# Fitting an antibody Fv to the strands of a DUF6504 protein

The site on this bacterial DUF6504 domain-containing protein poses a mixed chemical problem. It is made mostly of strands, where exposed backbone and hydrophobic side chains lie among acidic and basic residues. A binder has to cover the greasy parts without leaving the polar groups beside them short of partners.

Target sequence: MAGDTREKFVSEPLHPVPGTADPAALSRGEPGLPGKFIWRGKEYVVKCVLESWKSSDLSCGELYLRRHWFRVETEDRLNITLYCLRQAGGSARSRKNRWWVYSFREES

Starting Fv: VH: QVQLVQSGAEVKKPGSSVKVSCKASGGTFSRFFISWVRQAPGQGLEWMGWINASSNRANYAQKFQGRVIITADESSNTAYMELNSLKSEDTAVYYCAKLLTEELGGFPLVQGGTLDIWGQGTMVTVSS VL: DIVLTQTPLSLPVSLGDQASISCRSSQSLLHPNGNNYLHWYLQKPGQSPKLLIYKASNRFSGVPDRFSGSGSGTDFTLKISRVEAEDLGVYFCSQSLDIYSATFGAGTKLELK

Computed backbone of the complex, before any changes:
């Protein structure tokens, strides 16, 4: 049922598999959607993207907090919303992309 | 030039089932998302569900859950909608339609669930 | 379910008139990503619906620029700057804020006086 699949909101890290990120985004200096990632000890392979967007942190005064969001479906049919939290303007040594699971939809 | 061509009109008795086909040409079928929408005579549009052709994962409107089965066959570039336990109120034109997509990193990216290419429609009449 | 209310249900016009069609949603269609998930379709007699506007204001490829969409949140408008004969038919708004639960408005019939 369309109403049986429910969004579960979490705040958990995920780990991109190295070498699988979108090379076009990386060449623009942006976080690239990882083609594969590990979450809760399991590897997932991205199959398609249902939504993609960018957001800036609202008015909290943190100009360095930007999020690059993706809702994806994986080969084993996981529907998951993830984002990369990227600090703007840090030194190269201190700068890192951090990937998070925001939510997922449970199977019915 | 993507086109969706549907199977022909059907006349069915109450309690029976109907299976409507939707054959895609052009583009890459495994990258498509196919939605099914119906329109009863003189009425508006009613969304039934959609399928991701690459994963063969279907999603259904609550009203149709348990009665509708949506599938995709990559080998024939064809999506199917089967509606079971037909009633007279199921008399309608049934449309398949493709979700609008763009490219993101080699993956199809859905554009708001909008329906850019529609099949011609299949009239299904349910009468005793 | 998100209910879409279109007004008017029938809009008689003369060719060359400006036309305006309203769609009001029972809930905000503004997604956290900044997009409004409200779309417009035209269905001519005996034809399948055709996409005109997606995400409130984006004209679909091949749609004449006399069509424009506007609005945000719960109130949306489709405007036709100069109605032509080919524009006659039924206009539907549709929402897909949750792509697993799309709905349609009842339609607005654009017809000659």
């Amino acid at each position: 049922m369309a109403g049986d699949t429910r969004e579960k909101f979490v705040s958990e890290p995920l780990h991109p598999v190295p070498g699988t990120a979108d090379p076009a985004a990386l060449s623009r200096g942006e976080p690239g959607l990882p083609g594969k990632f590990i979450w809760r000890g399991k590897e997932y392979v991205v199959k398609c993207v249902l939504e993609s967007w960018k957001s800036s942190d609202l008015s909290c005064g943190e100009l360095y907090l930007r999020r690059h969001w993706f809702r994806v479906e994986t080969e084993d049919r996981l529907n998951i919303t993830l984002y990369c939290l990227r600090q703007a303007g840090g030194s190269a040594r201190s700068r890192k992309n951090r990937w998070w699971v925001y939510s997922f939809r449970e199977e019915s | 030039q993507v086109q969706l061509v549907q199977s022909g009109a059907e006349v069915k008795k109450p309690g029976s089932s109907v299976k409507v086909s939707c054959k895609a040409s052009g583009g890459t079928f495994s990258r498509f998302f196919i939605s099914w929408v119906r329109q009863a005579p003189g009425q508006g549009l009613e969304w039934m569900g959609w399928i991701n052709a690459s994963s063969n994962r279907a999603n259904y409107a609550q009203k149709f859950q348990g009665r509708v089965i949506i599938t995709a066959d990559e080998s024939s570039n064809t999506a199917y909608m089967e509606l079971n336990s037909l009633k007279s109120e199921d008399t309608a034109v049934y449309y398949c339609a493709k979700l609008l997509t763009e490219e993101l990193g080699g993956f199809p990216l859905v554009q708001g669930g909008t329906l850019d290419i529609w099949g011609q429609g299949t009239m299904v009449t349910v009468s005793s | 379910d998100i209910v879409l209310t279109q007004t008017p249900l029938s809009l008689p016009v003369s060719l060359g008139d400006q036309a305006s069609i309203s769609c009001r949603s029972s809930q905000s269609l503004l997604h956290p990503n900044g997009n409004n998930y409200l779309h417009w379709y035209l269905q001519k007699p005996g034809q399948s619906p055709k996409l005109l506007i997606y995400k409130a204001s984006n004209r679909f490829s091949g749609v004449p620029d006399r069509f424009s969409g506007s609005g945000s949140g719960t109130d949306f408008t489709l405007k036709i700057s100069r109605v032509e004969a080919e524009d006659l038919g039924v206009y539907f708004c549709s929402q897909s804020l949750d792509i697993y639960s799309a709905t349609f408005g009842a339609g607005t019939k654009l017809e000659l006086k």

HC and LC mark the binder's heavy and light chains, each numbered sequentially rather than by an antibody scheme. All structures are computed, not measured, and each effect on binding is judged from a predicted interface. Every candidate is built on the baseline, the best design so far.

At the outset, HC CDR-H3 runs along target V49, pairing with its backbone through P108 and V110. CDR-H2 meets target E73 and R77, while the LC loops reach target L50, E51, W53, N79 and R105.

## Candidate 1: LC N to V at position 33

N to V at LC position 33 is expected to hurt binding. In the baseline, this CDR-L1 asparagine rests against target W53. The variant cannot be placed reliably, so its contacts are unknown. Valine might seem a natural partner for an indole ring, but its branching near the backbone may not suit this loop.

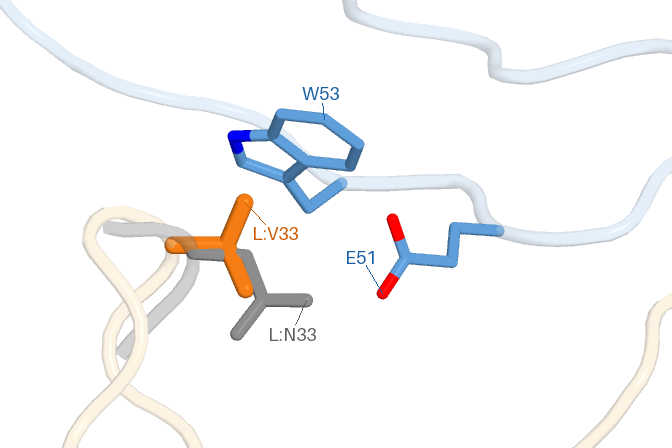
LC N to V at position 33, laid onto the baseline pose near target E51 and W53, with the old side chain gray, the new one orange and target residues blue. Each close-up shows one of several predicted models, with close polar atoms joined by dashes; the text counts only contacts that most of the models share.

## Candidate 2: LC H to M at position 31 and Y to K at position 37

The calculation disfavors H to M at LC position 31 combined with Y to K at LC position 37. LC H31 hydrogen-bonds to target E51 and lies against W53, whereas LC Y37 has no consistent target contact. No trustworthy pose emerges. Methionine cannot donate that hydrogen bond, a plausible cost, though the lysine may share the blame.

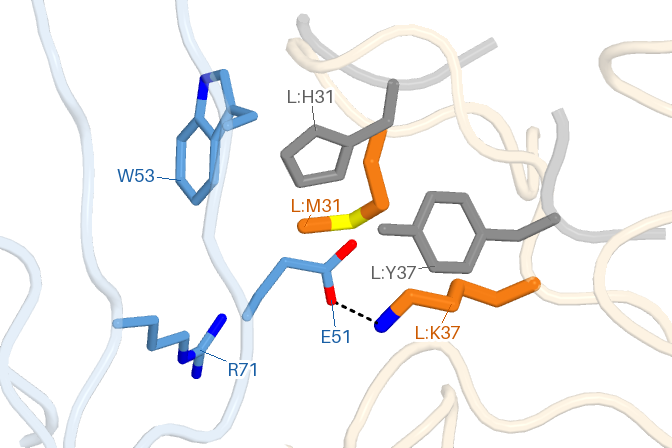
LC H to M at position 31 and Y to K at position 37, with target E51, W53 and R71.

## Candidate 3: LC H to Y at position 31

On its own, H to Y at LC position 31 is a predicted loss. Tyrosine keeps a ring and a hydrogen-bond donor, yet the docking becomes uncertain. Its hydroxyl lies farther out than histidine's nitrogens, so it may be unable to serve target E51 while the ring stays on W53.

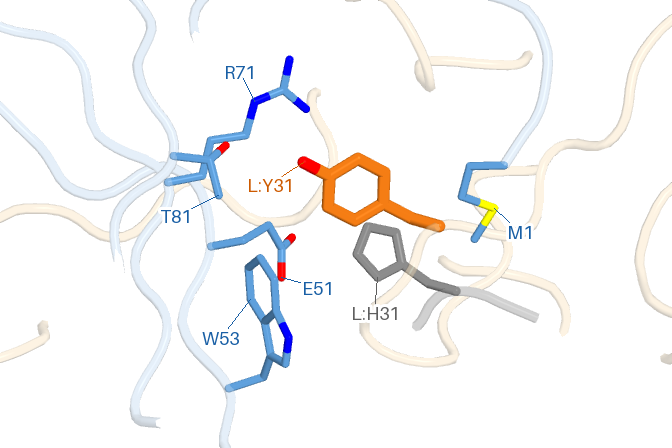
LC H to Y at position 31, with target residues including E51, W53 and R71.

## Candidate 4: HC S to L at position 54 and LC N to P at position 33

Together, S to L at HC position 54 and N to P at LC position 33 are expected to hurt. The serine, in CDR-H2, sits against target K47, and the asparagine against target W53. With no dependable pose, neither mutation can be singled out. Proline, like valine before it, restricts the backbone and removes the side-chain amide, either of which could unsettle CDR-L1.

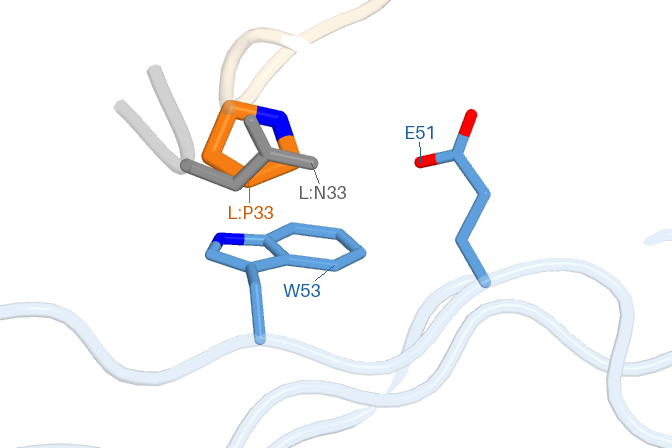
LC N to P at position 33, with target E51 and W53.

## Candidate 5: HC S to Q at position 55 and LC I to Y at position 99

Pairing S to Q at HC position 55 with I to Y at LC position 99 gives a predicted loss. HC S55 only grazes target E73 and R77, while LC I99 in CDR-L3 contacts target L50. The new arrangement is unresolved. An aromatic ring may fit L50 less well than isoleucine does, but the glutamine's effect cannot be separated out.

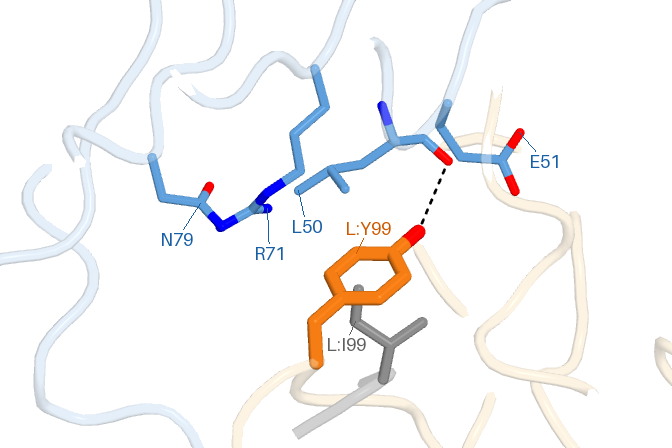
LC I to Y at position 99, with target L50, E51, R71 and N79.

## Candidate 6: HC G to N at position 105 and F to Y at position 107

G to N at HC position 105 with F to Y at HC position 107 is disfavored by the calculation. In the baseline's CDR-H3, G105 brushes target D22, and F107 covers target L33 and the stretch from V46 to V49. The variant has no well-defined placement. A hydroxyl may be unwelcome on this largely nonpolar patch, or the loop may need glycine's flexibility.

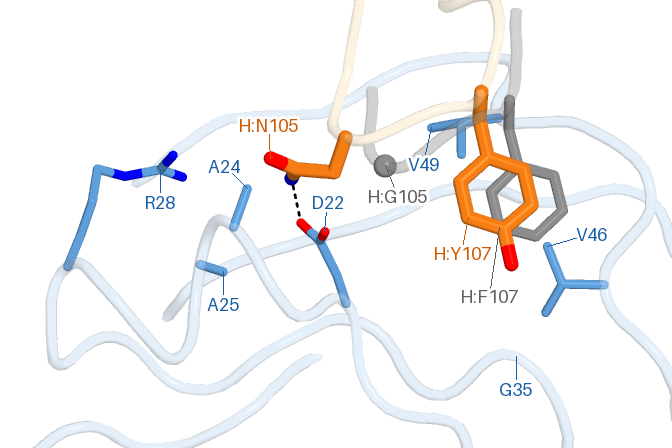
HC F to Y at position 107 and G to N at position 105, with target residues including D22, V46 and V49.

## Candidate 7: HC F to V at position 33 and LC I to V at position 99

A predicted loss follows from F to V at HC position 33 plus I to V at LC position 99. HC F33 in CDR-H1 lies over target C48 and L50, and LC I99 also meets L50. Both side chains shrink, which probably leaves that leucine less well covered, although the pose is too uncertain to confirm it.

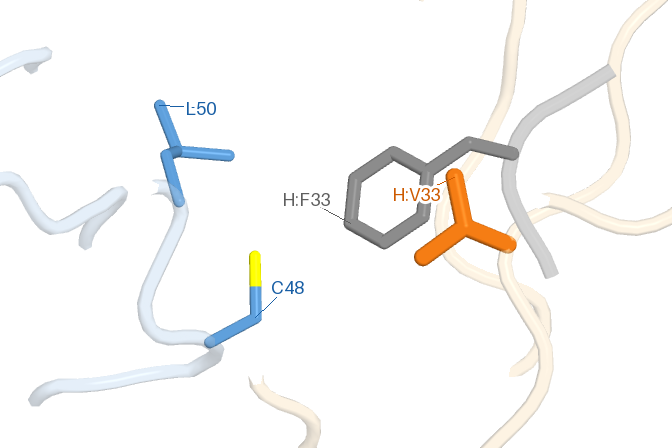
HC F to V at position 33, with target C48 and L50.

## Candidate 8: HC R to Y at position 57 and LC D to W at position 98

R to Y at HC position 57, made with D to W at LC position 98, is expected to hurt. HC R57 forms a salt bridge with target E73, leans on target R77 and hydrogen-bonds to its backbone. LC D98 has no lasting contact. The variant finds no convincing pose. Tyrosine cannot supply the salt bridge, though the bulky tryptophan could also interfere.

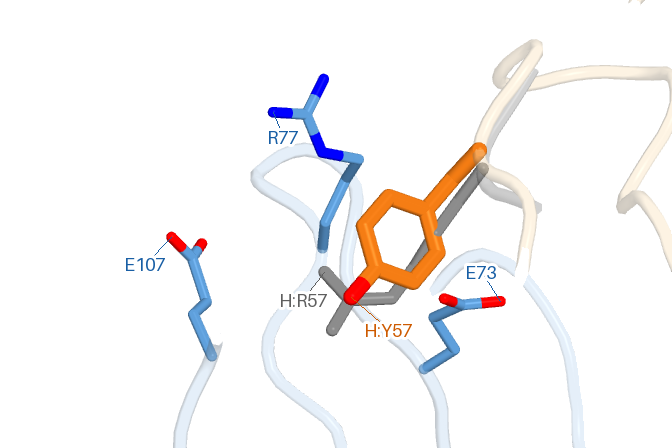
HC R to Y at position 57, laid onto the baseline pose near target E73, R77 and E107.

## Candidate 9: HC F to L at position 107 and V to M at position 110

F to L at HC position 107 with V to M at HC position 110 is a predicted gain, and the pair enters the baseline. HC L107 keeps target V46, K47 and V49 but gives up L33 and C48. HC M110, like the valine, bonds backbone to backbone with target V49 and touches L50. Meanwhile HC R57 loses its E73 salt bridge and its bond to the R77 backbone.

These contacts do not explain the gain. More flexible aliphatic side chains may settle better against the strand, but neither mutation is tested alone.

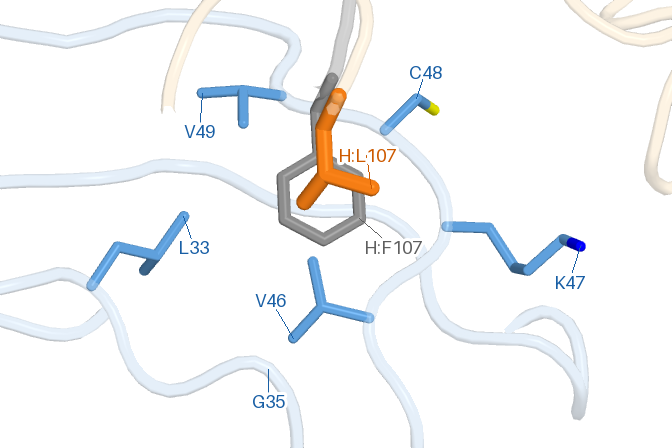
HC F to L at position 107, with target L33, G35 and V46 through V49.

## Candidate 10: HC R to Y at position 57 and LC H to L at position 31

Combining R to Y at HC position 57 with H to L at LC position 31 produces a large predicted loss. In this baseline HC R57 forms a salt bridge with target E107 and lies against the like-charged R77, while LC H31 still engages target E51 and W53. No reliable complex is obtained. The pair removes polar partners for two separate target glutamates, which may account for the size of the loss.

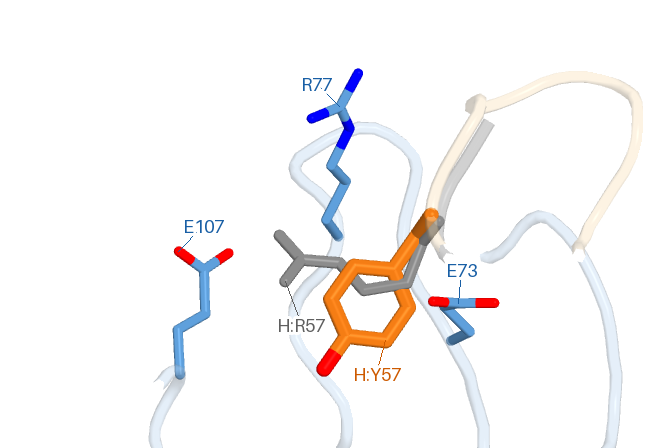
HC R to Y at position 57, laid onto the baseline pose beside target E73, R77 and E107.

## Candidate 11: HC S to L at position 55

The calculation favors S to L at HC position 55, and it is carried forward. The serine's backbone hydrogen-bonds to target R77. Leucine preserves that bond and adds packing against target K47, E73 and E75. Charged side chains have nonpolar carbon stems, and leucine probably benefits by resting on them.

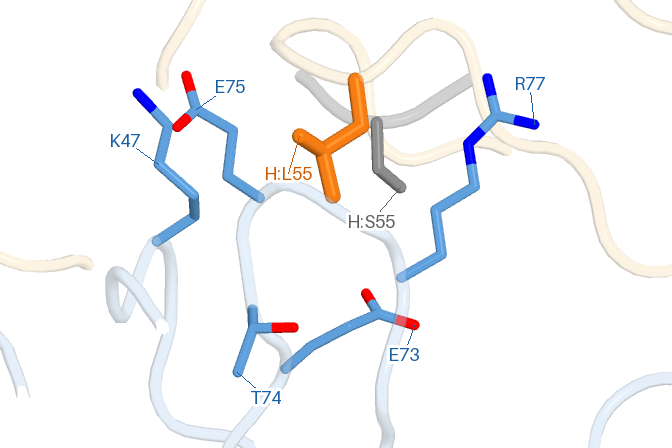
HC S to L at position 55, with target K47, E73, T74, E75 and R77.

## Candidate 12: HC L to Y at position 109 and LC D to S at position 98

L to Y at HC position 109 with D to S at LC position 98 is expected to help, and both join the baseline. The tyrosine retains leucine's contacts with target V49 and E51 and extends to S52. LC position 98 stays peripheral, skimming target R105 before and M1 after.

Elsewhere, HC L104 gains target V49 and HC R57 nears the like-charged target R6, while HC L55 leaves target K47 and LC H31 stops packing on target E51. Wider coverage of the strand is a plausible reason for the gain, but the serine may contribute.

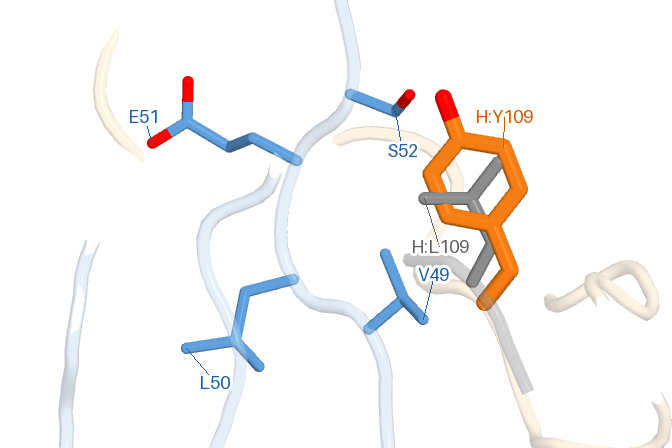
HC L to Y at position 109, with target V49, L50, E51 and S52.

## Candidate 13: LC S to R at position 98 and I to F at position 99

S to R at LC position 98 alongside I to F at LC position 99 comes out as a predicted loss. The arginine, like the serine, hardly reaches target M1, and phenylalanine still meets target L50. However, LC H31 loses its hydrogen bond to target E51, and HC R57 moves away from target R6. Either larger side chain could be shifting the LC loops enough to break that bond.

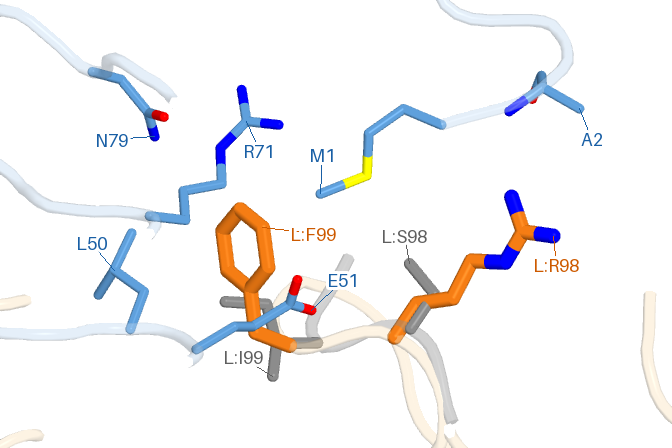
LC I to F at position 99 and S to R at position 98, with target residues including M1, L50 and E51.

## Candidate 14: LC Y to Q at position 100

Y to Q at LC position 100 is strongly disfavored by the calculation. The tyrosine hydrogen-bonds to target N79 and rests against R105, whereas glutamine holds no stable contact. HC L55 regains target K47, HC Y109 picks up target L50 and a bond to the S52 backbone, and HC R57 leaves target R6, but these shifts do not compensate. Tyrosine's reach and flat ring appear to matter more than polarity alone.

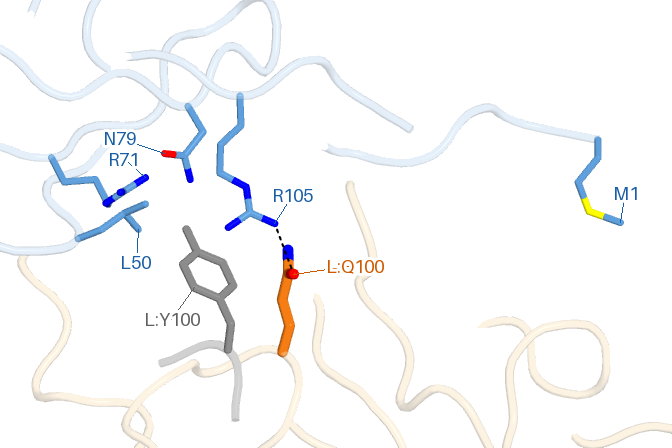
LC Y to Q at position 100, with target residues including L50, N79 and R105.

## The final design

The best design is candidate 12, with a confidently modelled interface and a large predicted gain over the start. It carries HC L55, L107, Y109 and M110, plus LC S98.

Final Fv: VH: QVQLVQSGAEVKKPGSSVKVSCKASGGTFSRFFISWVRQAPGQGLEWMGWINASLNRANYAQKFQGRVIITADESSNTAYMELNSLKSEDTAVYYCAKLLTEELGGLPYMQGGTLDIWGQGTMVTVSS VL: DIVLTQTPLSLPVSLGDQASISCRSSQSLLHPNGNNYLHWYLQKPGQSPKLLIYKASNRFSGVPDRFSGSGSGTDFTLKISRVEAEDLGVYFCSQSLSIYSATFGAGTKLELK

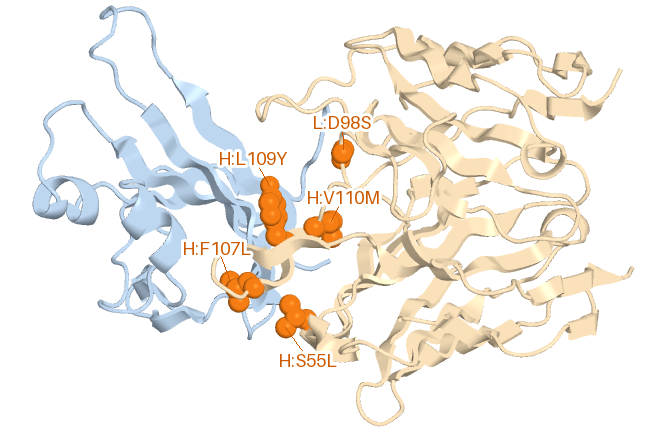
The whole final complex, with the target pale blue, the binder pale orange and side chains that differ from the start as orange spheres.

## What this target wants

The predictions favor a CDR-H3 that pairs with the backbone of target V49 through HC P108 and M110, flanked by leucines at HC 104 and 107 and tyrosine at HC 109. HC F33 and LC I99 add hydrophobic cover for target L50. Leucine at HC 55 suits the stems of target E73 and E75, and is the only gain traced to a single mutation.

Around this core, the calculation prefers specific polar partners: LC Y100 for target N79 and R105, LC H31 for target E51 and W53, and LC N33 beside W53. In the final model, HC N52 bonds to target E73, and HC R57 forms salt bridges with target E73 and E107.

The clearest things to avoid are replacing LC Y100, H31 or N33, each a predicted loss in a single mutation. Paired mutations also argue, less directly, against removing the charge at HC 57, placing an aromatic ring at LC 99, adding bulk at LC 98 or shrinking the side chains around target L50.